Researcher: The target is a carrier domain-containing protein from Nocardiaceae.

Target sequence: MVRSSLERAGRLPVDPWALADDDNLFDAGLSSHASVAVLVDLEESAQVEFPDHLLRRSTFSTIATIRDALDHVAALVPASDELAKGVAR

Starting minibinder: NPSDFLTPQERRDVEAELRRAQQIIGRIRAALAAVARRGPTRRTNAERADLEAMLAFFQDAQAKLQYLLS

Co-folded model of the target and the binder:
Amino acid sequence: MVRSSLERAGRLPVDPWALADDDNLFDAGLSSHASVAVLVDLEESAQVEFPDHLLRRSTFSTIATIRDALDHVAALVPASDELAKGVAR
Amino acid sequence: NPSDFLTPQERRDVEAELRRAQQIIGRIRAALAAVARRGPTRRTNAERADLEAMLAFFQDAQAKLQYLLS
């Protein structure tokens, strides 16, 4: 999911599938506005909204930190919100 | 004009990204106001510094997204 989002929206000069999970994405060319593009793409793809405490530069530092943030958000989704999004399945 | 080089879909994407960035900025500013009401301590100074760094990051994104639509 994360590598696919970086491919669609990250506008990186390198193939996200060639990056290691711990490679620094900003060093690889991820801009601030491309970080927002990836955020929006992930929120739409996973049908979640990132909570405020995860909306920081460090979240977008690596593939691993983005994945960990998504996993955390998935664990926070309340049953009523999950049911609403389940209609889109 | 940079927006002349956007497809209709690219423009819609940039507009959605701008709205999300503006929403985030608004929430950070509300959090900064709440920290300011608590007064300066070591903890609130650290919280304020973190929120200010977050604000700078998303304000930079906002400026770039606004440029693309200009």

Modeller: None of these binders has been made or tested; all structures and binding effects are predictions.

Researcher: What does Q23R/F58W/A61S do to the starting binder?

Modeller: Predicted binding is reduced. On the binder's first helix, Arg23 forms a salt bridge with target Glu49, while Arg20 loses its own. On the second, Trp58 keeps phenylalanine's contacts with target Val36 and Leu55, adding Phe60 and a hydrogen bond to the Leu55 backbone. Binder Ser61 stays against target Ser32 but leaves His33. No single substitution can be blamed, and the start remains the parent sequence.

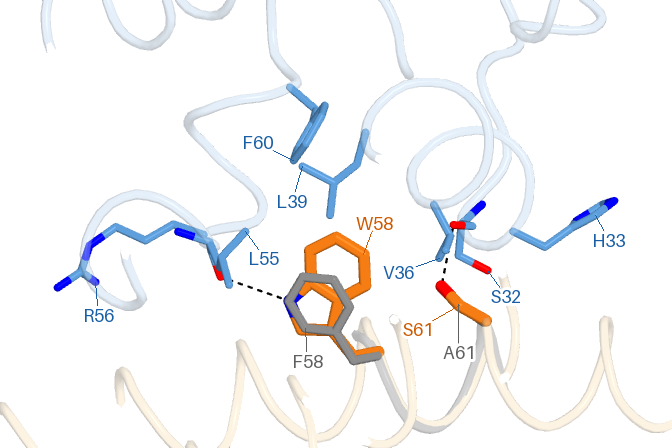
F58W and A61S, with old side chains in gray and new in orange, near target Ser32, Val36 and Leu55 in blue. These views use one predicted model apiece and draw its polar contacts as dashes; the discussion ignores those that don't recur across predictions.

Researcher: How about E17V/F58W/A61N?

Modeller: That design ranks far lower. In the parent sequence, Glu17 lies against target Ala37 and Val40, and binder Ala61 sits close to target Ser32 and His33. Larger side chains at 58 and 61 may crowd the interface, but the binder cannot be placed reliably, so its new contacts are unknown.

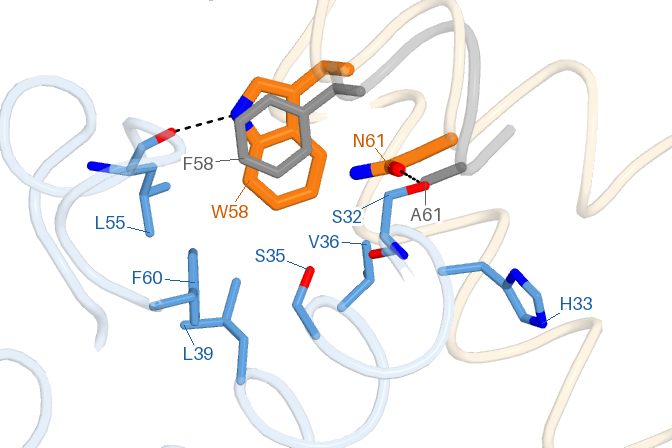
A61N and F58W near target Ser32, His33, Val36 and Leu55.

Researcher: And M54I/F57M/D60L, all on the second helix?

Modeller: Predicted affinity is much lower. The original Met54 contacts target Arg56, binder Phe57 fits among target Phe26, Ser32, Ser35 and Arg57, and binder Asp60 hydrogen-bonds to target Ser32. Changing all three plausibly removes too much support, though there is no dependable structure to inspect.

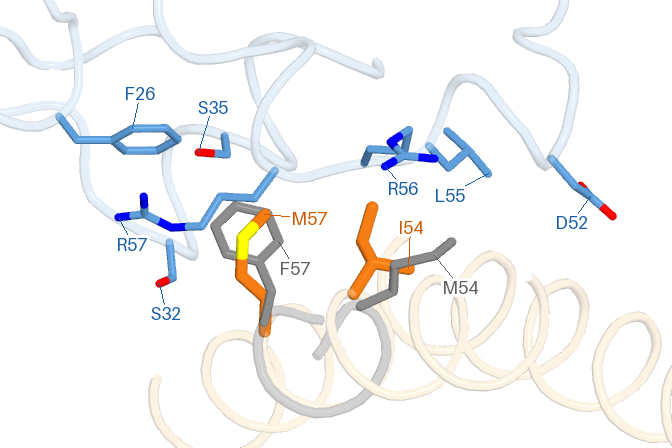
F57M and M54I with target Phe26, Ser35, Arg56 and Arg57.

Researcher: What happens with F57H/K64G/L68A?

Modeller: Predicted binding is improved, and this becomes the parent sequence. Binder His57 keeps target Phe26, Ser32 and Ser35, hydrogen-bonding to the last, but loses Arg57. Binder Lys64 rests on target His33 and Leu68 grazes it, whereas their small replacements make no lasting contact. The binder also shifts, so its Arg27 takes over from Arg20 in pairing with target Glu43. This design alone cannot show which substitution helps.

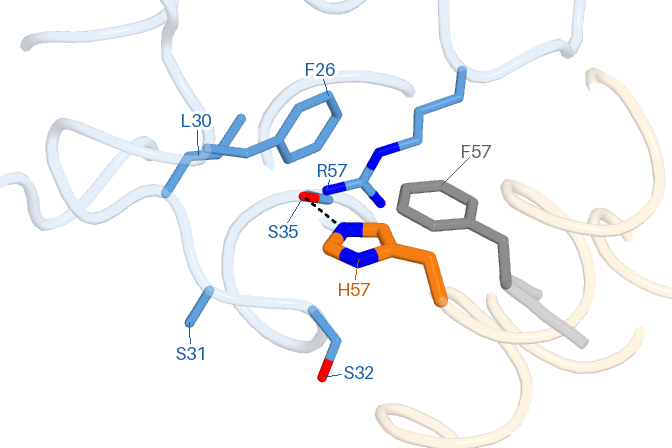
F57H beside target Phe26, Ser32, Ser35 and Arg57.

Researcher: From there, what does R27N/A31L/M54W give?

Modeller: It is computed to be strongly unfavorable. Binder Arg27 forms salt bridges with target Glu43 and Asp52 and hydrogen-bonds to the Phe50 backbone; the shorter, neutral asparagine reaches only Asp52. Binder Leu31 loses alanine's contact with target Asp52. Binder Trp54 keeps methionine's partners and adds a hydrogen bond to the target's Leu55 backbone, so suspicion falls mainly on losing the arginine.

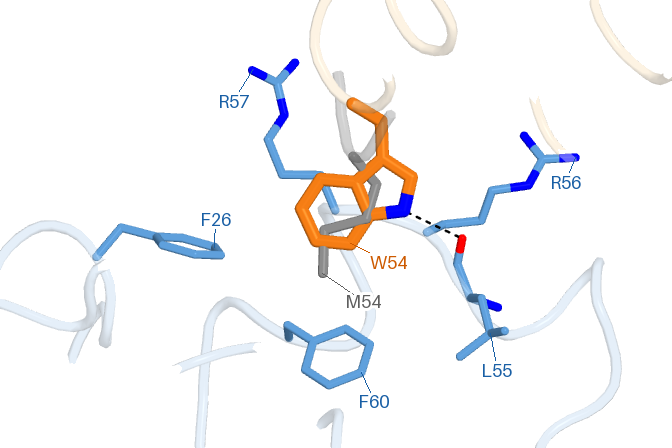
M54W among target Phe26, Leu55, Arg56, Arg57 and Phe60.

Researcher: How does E17W/A53D/F58S compare?

Modeller: It is far inferior by the score. The binder moves, and its Trp17 meets target Ala37 and Val40 without glutamate's hydrogen bond to the Ala37 backbone. Binder Asp53 loses alanine's contact with target Arg57, and binder Ser58 gives up phenylalanine's packing against target Ser35 and Val36. Any of these losses could contribute.

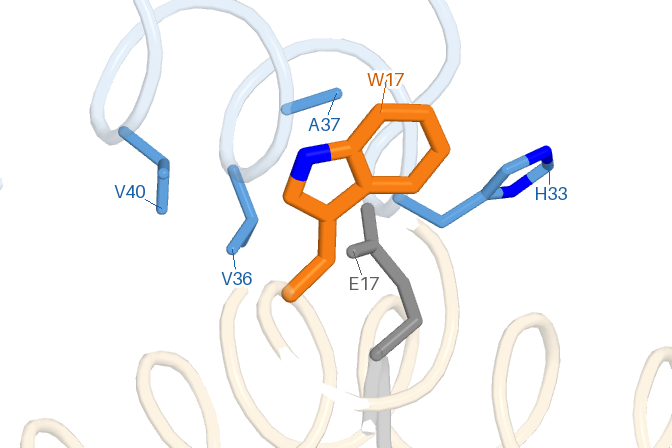
E17W near target Val36, Ala37 and Val40.

Researcher: What about R27L/A31N/L65N?

Modeller: Predicted binding is sharply reduced. No trustworthy arrangement emerges, so I can only reason from the parent sequence. Leucine cannot reproduce the salt bridges of binder Arg27, while the asparagines replace nonpolar side chains resting against target Asp52 and His33.

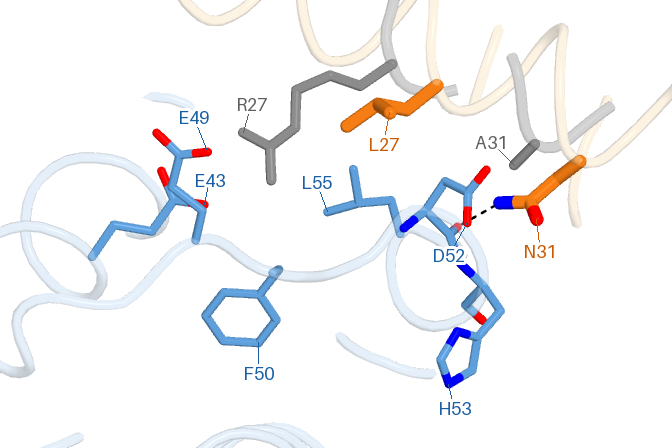
R27L and A31N with target Glu43, Glu49 and Asp52.

Researcher: What does E17M do alone?

Modeller: The design ranks much lower. Binder Met17 touches target Val36 and Ala37, but glutamate's hydrogen bond to the Ala37 backbone is gone. This suggests that a polar side chain suits the position despite its nonpolar neighbors, although the contact changes look small for so large a drop.

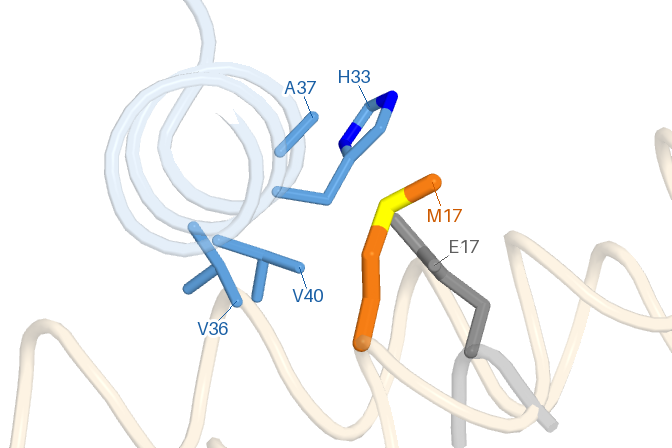
E17M beside target His33, Val36 and Ala37.

Researcher: And an aromatic residue there, E17F?

Modeller: Predicted affinity is again far lower. Binder Phe17 lies against target Ala37 and Val40 without the hydrogen bond. The binder shifts, its Ile24 trading target Val36 and Leu39 for Leu55, and its Arg27 losing target Glu43. New salt bridges from binder Arg20 apparently do not compensate.

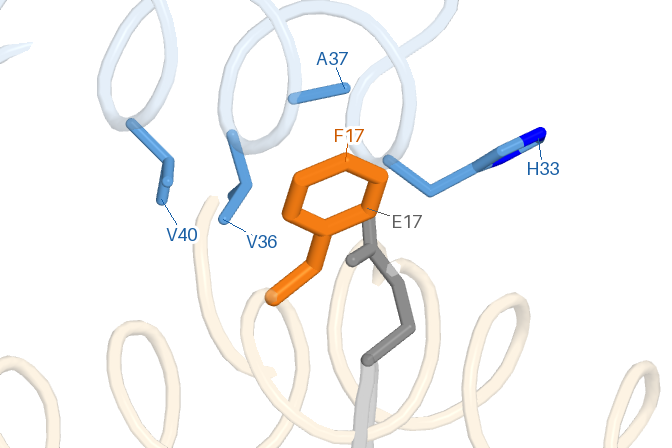
E17F with target Val36, Ala37 and Val40.

Researcher: How does R27V fare?

Modeller: It is computed to be highly unfavorable. Of the arginine's network with target Glu43, Glu49, Phe50, Asp52 and Leu55, valine retains only a contact with Asp52, and the binder changes position. This acidic patch seems to call for a long, positively charged side chain.

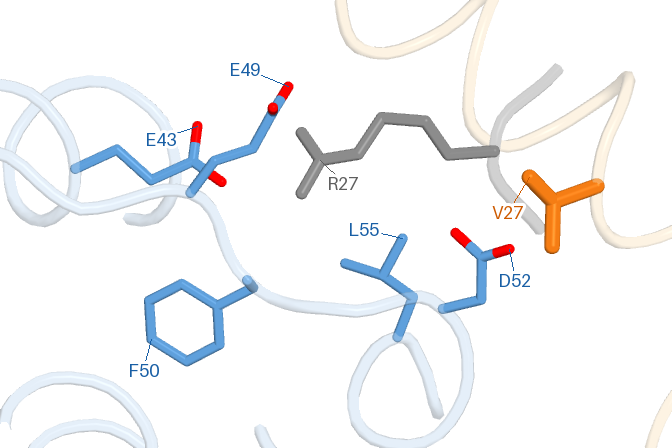
R27V near target Glu43, Glu49, Phe50 and Asp52.

Researcher: What about reversing the charge with R27D?

Modeller: Predicted binding is reduced. Binder Asp27 puts a negative charge beside target Asp52, arginine's salt bridges disappear, and the binder shifts. That fits a preference for arginine, but the contacts do not explain why aspartate costs less than valine.

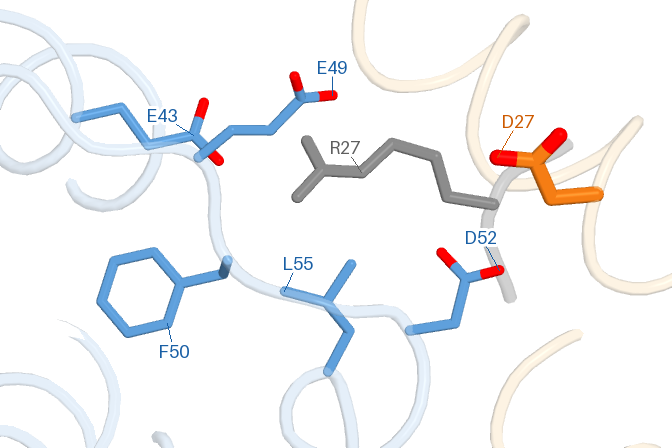
R27D alongside target Glu43, Glu49 and Asp52.

Researcher: What if H57F restores the original residue?

Modeller: It ranks higher and becomes the parent sequence. Binder Phe57 gives up the hydrogen bond to target Ser35 but regains Arg57 alongside Phe26, Ser32 and Ser35, as the binder repositions. The larger, nonpolar ring probably fills this site better. Only K64G/L68A now separates the binder from the start, so that pair, rather than histidine, appears responsible for the earlier gain.

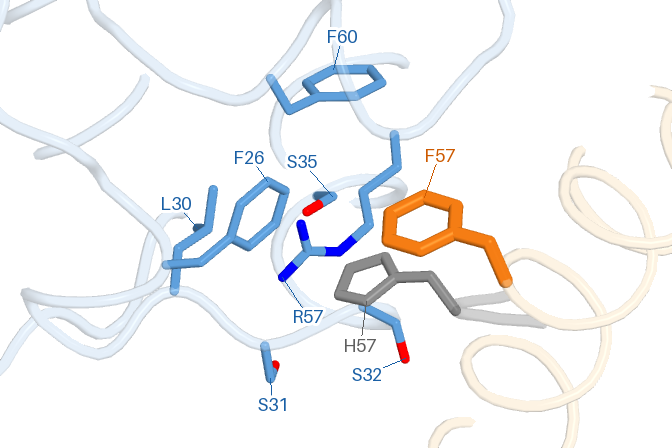
H57F among target Phe26, Ser32, Ser35 and Arg57.

Researcher: What does M54R do on that background?

Modeller: Predicted affinity is higher, so Arg54 joins the parent sequence. Methionine simply rests against target Arg56. Arginine keeps that contact and adds hydrogen bonds to the backbone of target Asp52 and Leu55. Its long stem can pack much like methionine while its tip donates to carbonyl oxygens, which seems to outweigh the nearby positive charge of target Arg56.

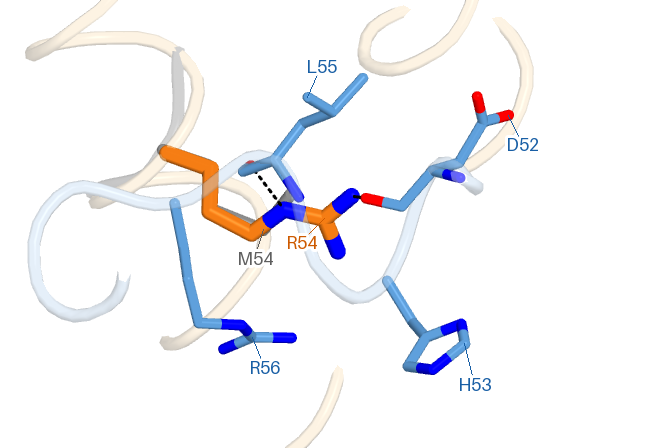
M54R beside target Asp52, Leu55 and Arg56.

Researcher: And F57E, near the target's Arg57?

Modeller: By the score, it is far inferior. Glutamate touches target Arg57 and hydrogen-bonds to its backbone, but abandons the ring's contacts with target Phe26, Ser32, Ser35 and Phe60. Binder Ala61 also loses its backbone hydrogen bond to target Ser32. As with histidine, a polar bond seems a poor exchange for phenylalanine's packing.

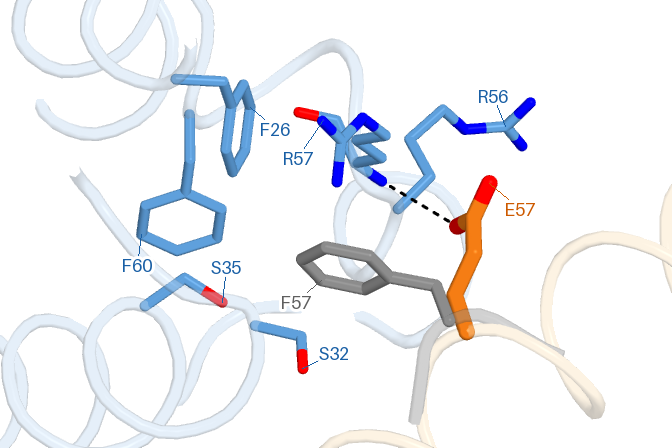
F57E with target Phe26, Ser32, Arg57 and Phe60.

Researcher: How does E17S compare?

Modeller: Predicted binding is essentially unchanged, and the parent sequence keeps Glu17. Serine only brushes target Val36, Ala37 and Val40, where glutamate packs against the latter two. That packing therefore looks dispensable. A small polar residue may be acceptable where bulky hydrophobic ones are not, though the methionine and phenylalanine results come from a different parent sequence.

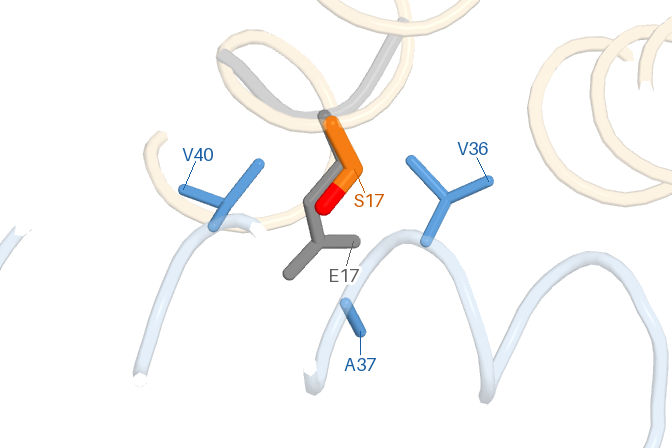
E17S near target Val36, Ala37 and Val40.

Researcher: What about putting leucine back with A68L?

Modeller: It ranks about level, so alanine stays. Binder Ala68 has no persistent target contact, and leucine merely skims target Arg11 and His33. This points indirectly to K64G as the useful half of K64G/L68A, although the contacts do not show why removing the lysine would help.

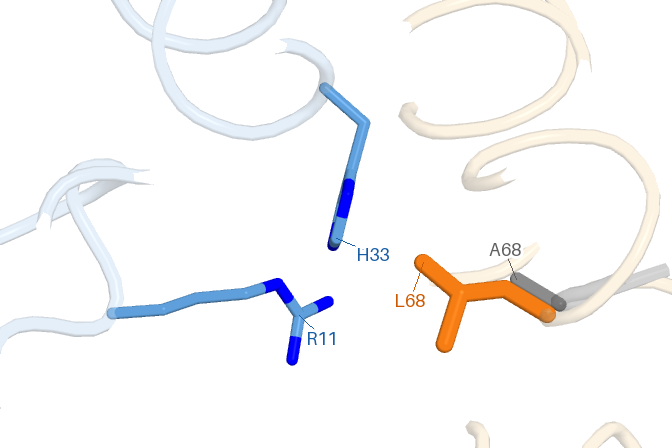
A68L with target Arg11 and His33.

Researcher: And D50Q?

Modeller: It is computed to be about neutral and is not carried forward. Glutamine loses the salt bridge between binder Asp50 and target Arg56, but binder Arg54 also ceases to hold its charge close to that arginine. The two effects may cancel, or the bridge may simply contribute little.

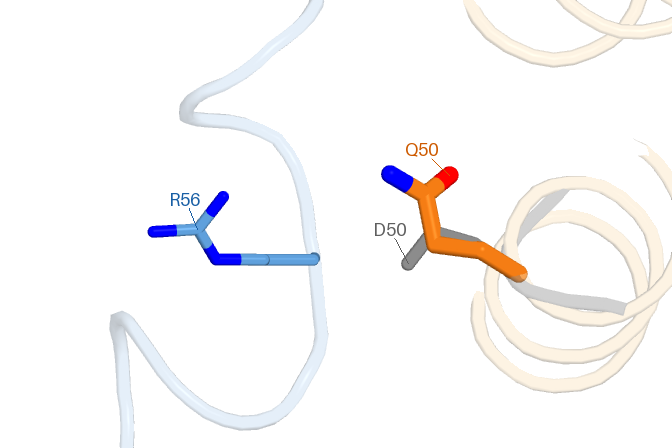
D50Q near target Arg56.

Researcher: Which design is best overall?

Modeller: The one carrying M54R/K64G/L68A, which ranks far above the start and has a confidently predicted interface.

Its sequence is: NPSDFLTPQERRDVEAELRRAQQIIGRIRAALAAVARRGPTRRTNAERADLEARLAFFQDAQAGLQYALS

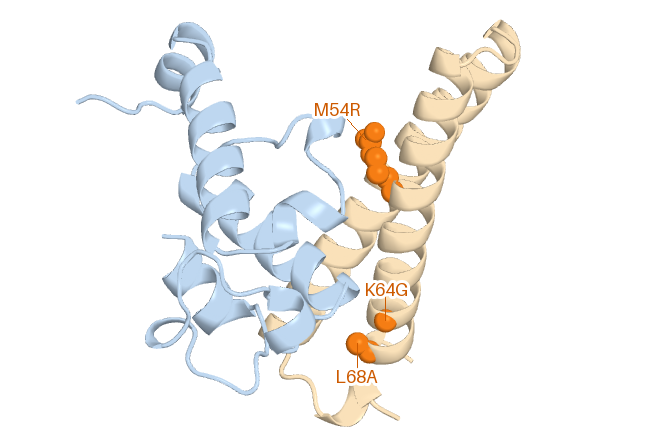
The whole final complex, with the target in pale blue, the binder in pale orange and side chains that differ from the start as orange spheres.

Researcher: So what does this target want from a binder?

Modeller: The predictions favor arginine at binder position 27 for the acidic patch around target Glu49 and Asp52, phenylalanine at 57 for the site lined by target Phe26 and Phe60, and arginine at 54 to reach the backbone of target Asp52 and Leu55. They also favor a polar residue at 17 and probably glycine at 64, while positions 50 and 68 tolerate the alternatives examined.

Around these, binder Ile24, Phe58 and Leu65 cover target Leu55, Val36 and His33, binder Asp60 and Ala61 hold target Ser32, and binder Arg20 pairs with target Glu43, although no design isolates their contributions. For predicted binding, the things to avoid are bulky hydrophobic residues at 17, short nonpolar or acidic residues at 27, and polar or charged replacements for the phenylalanine at 57.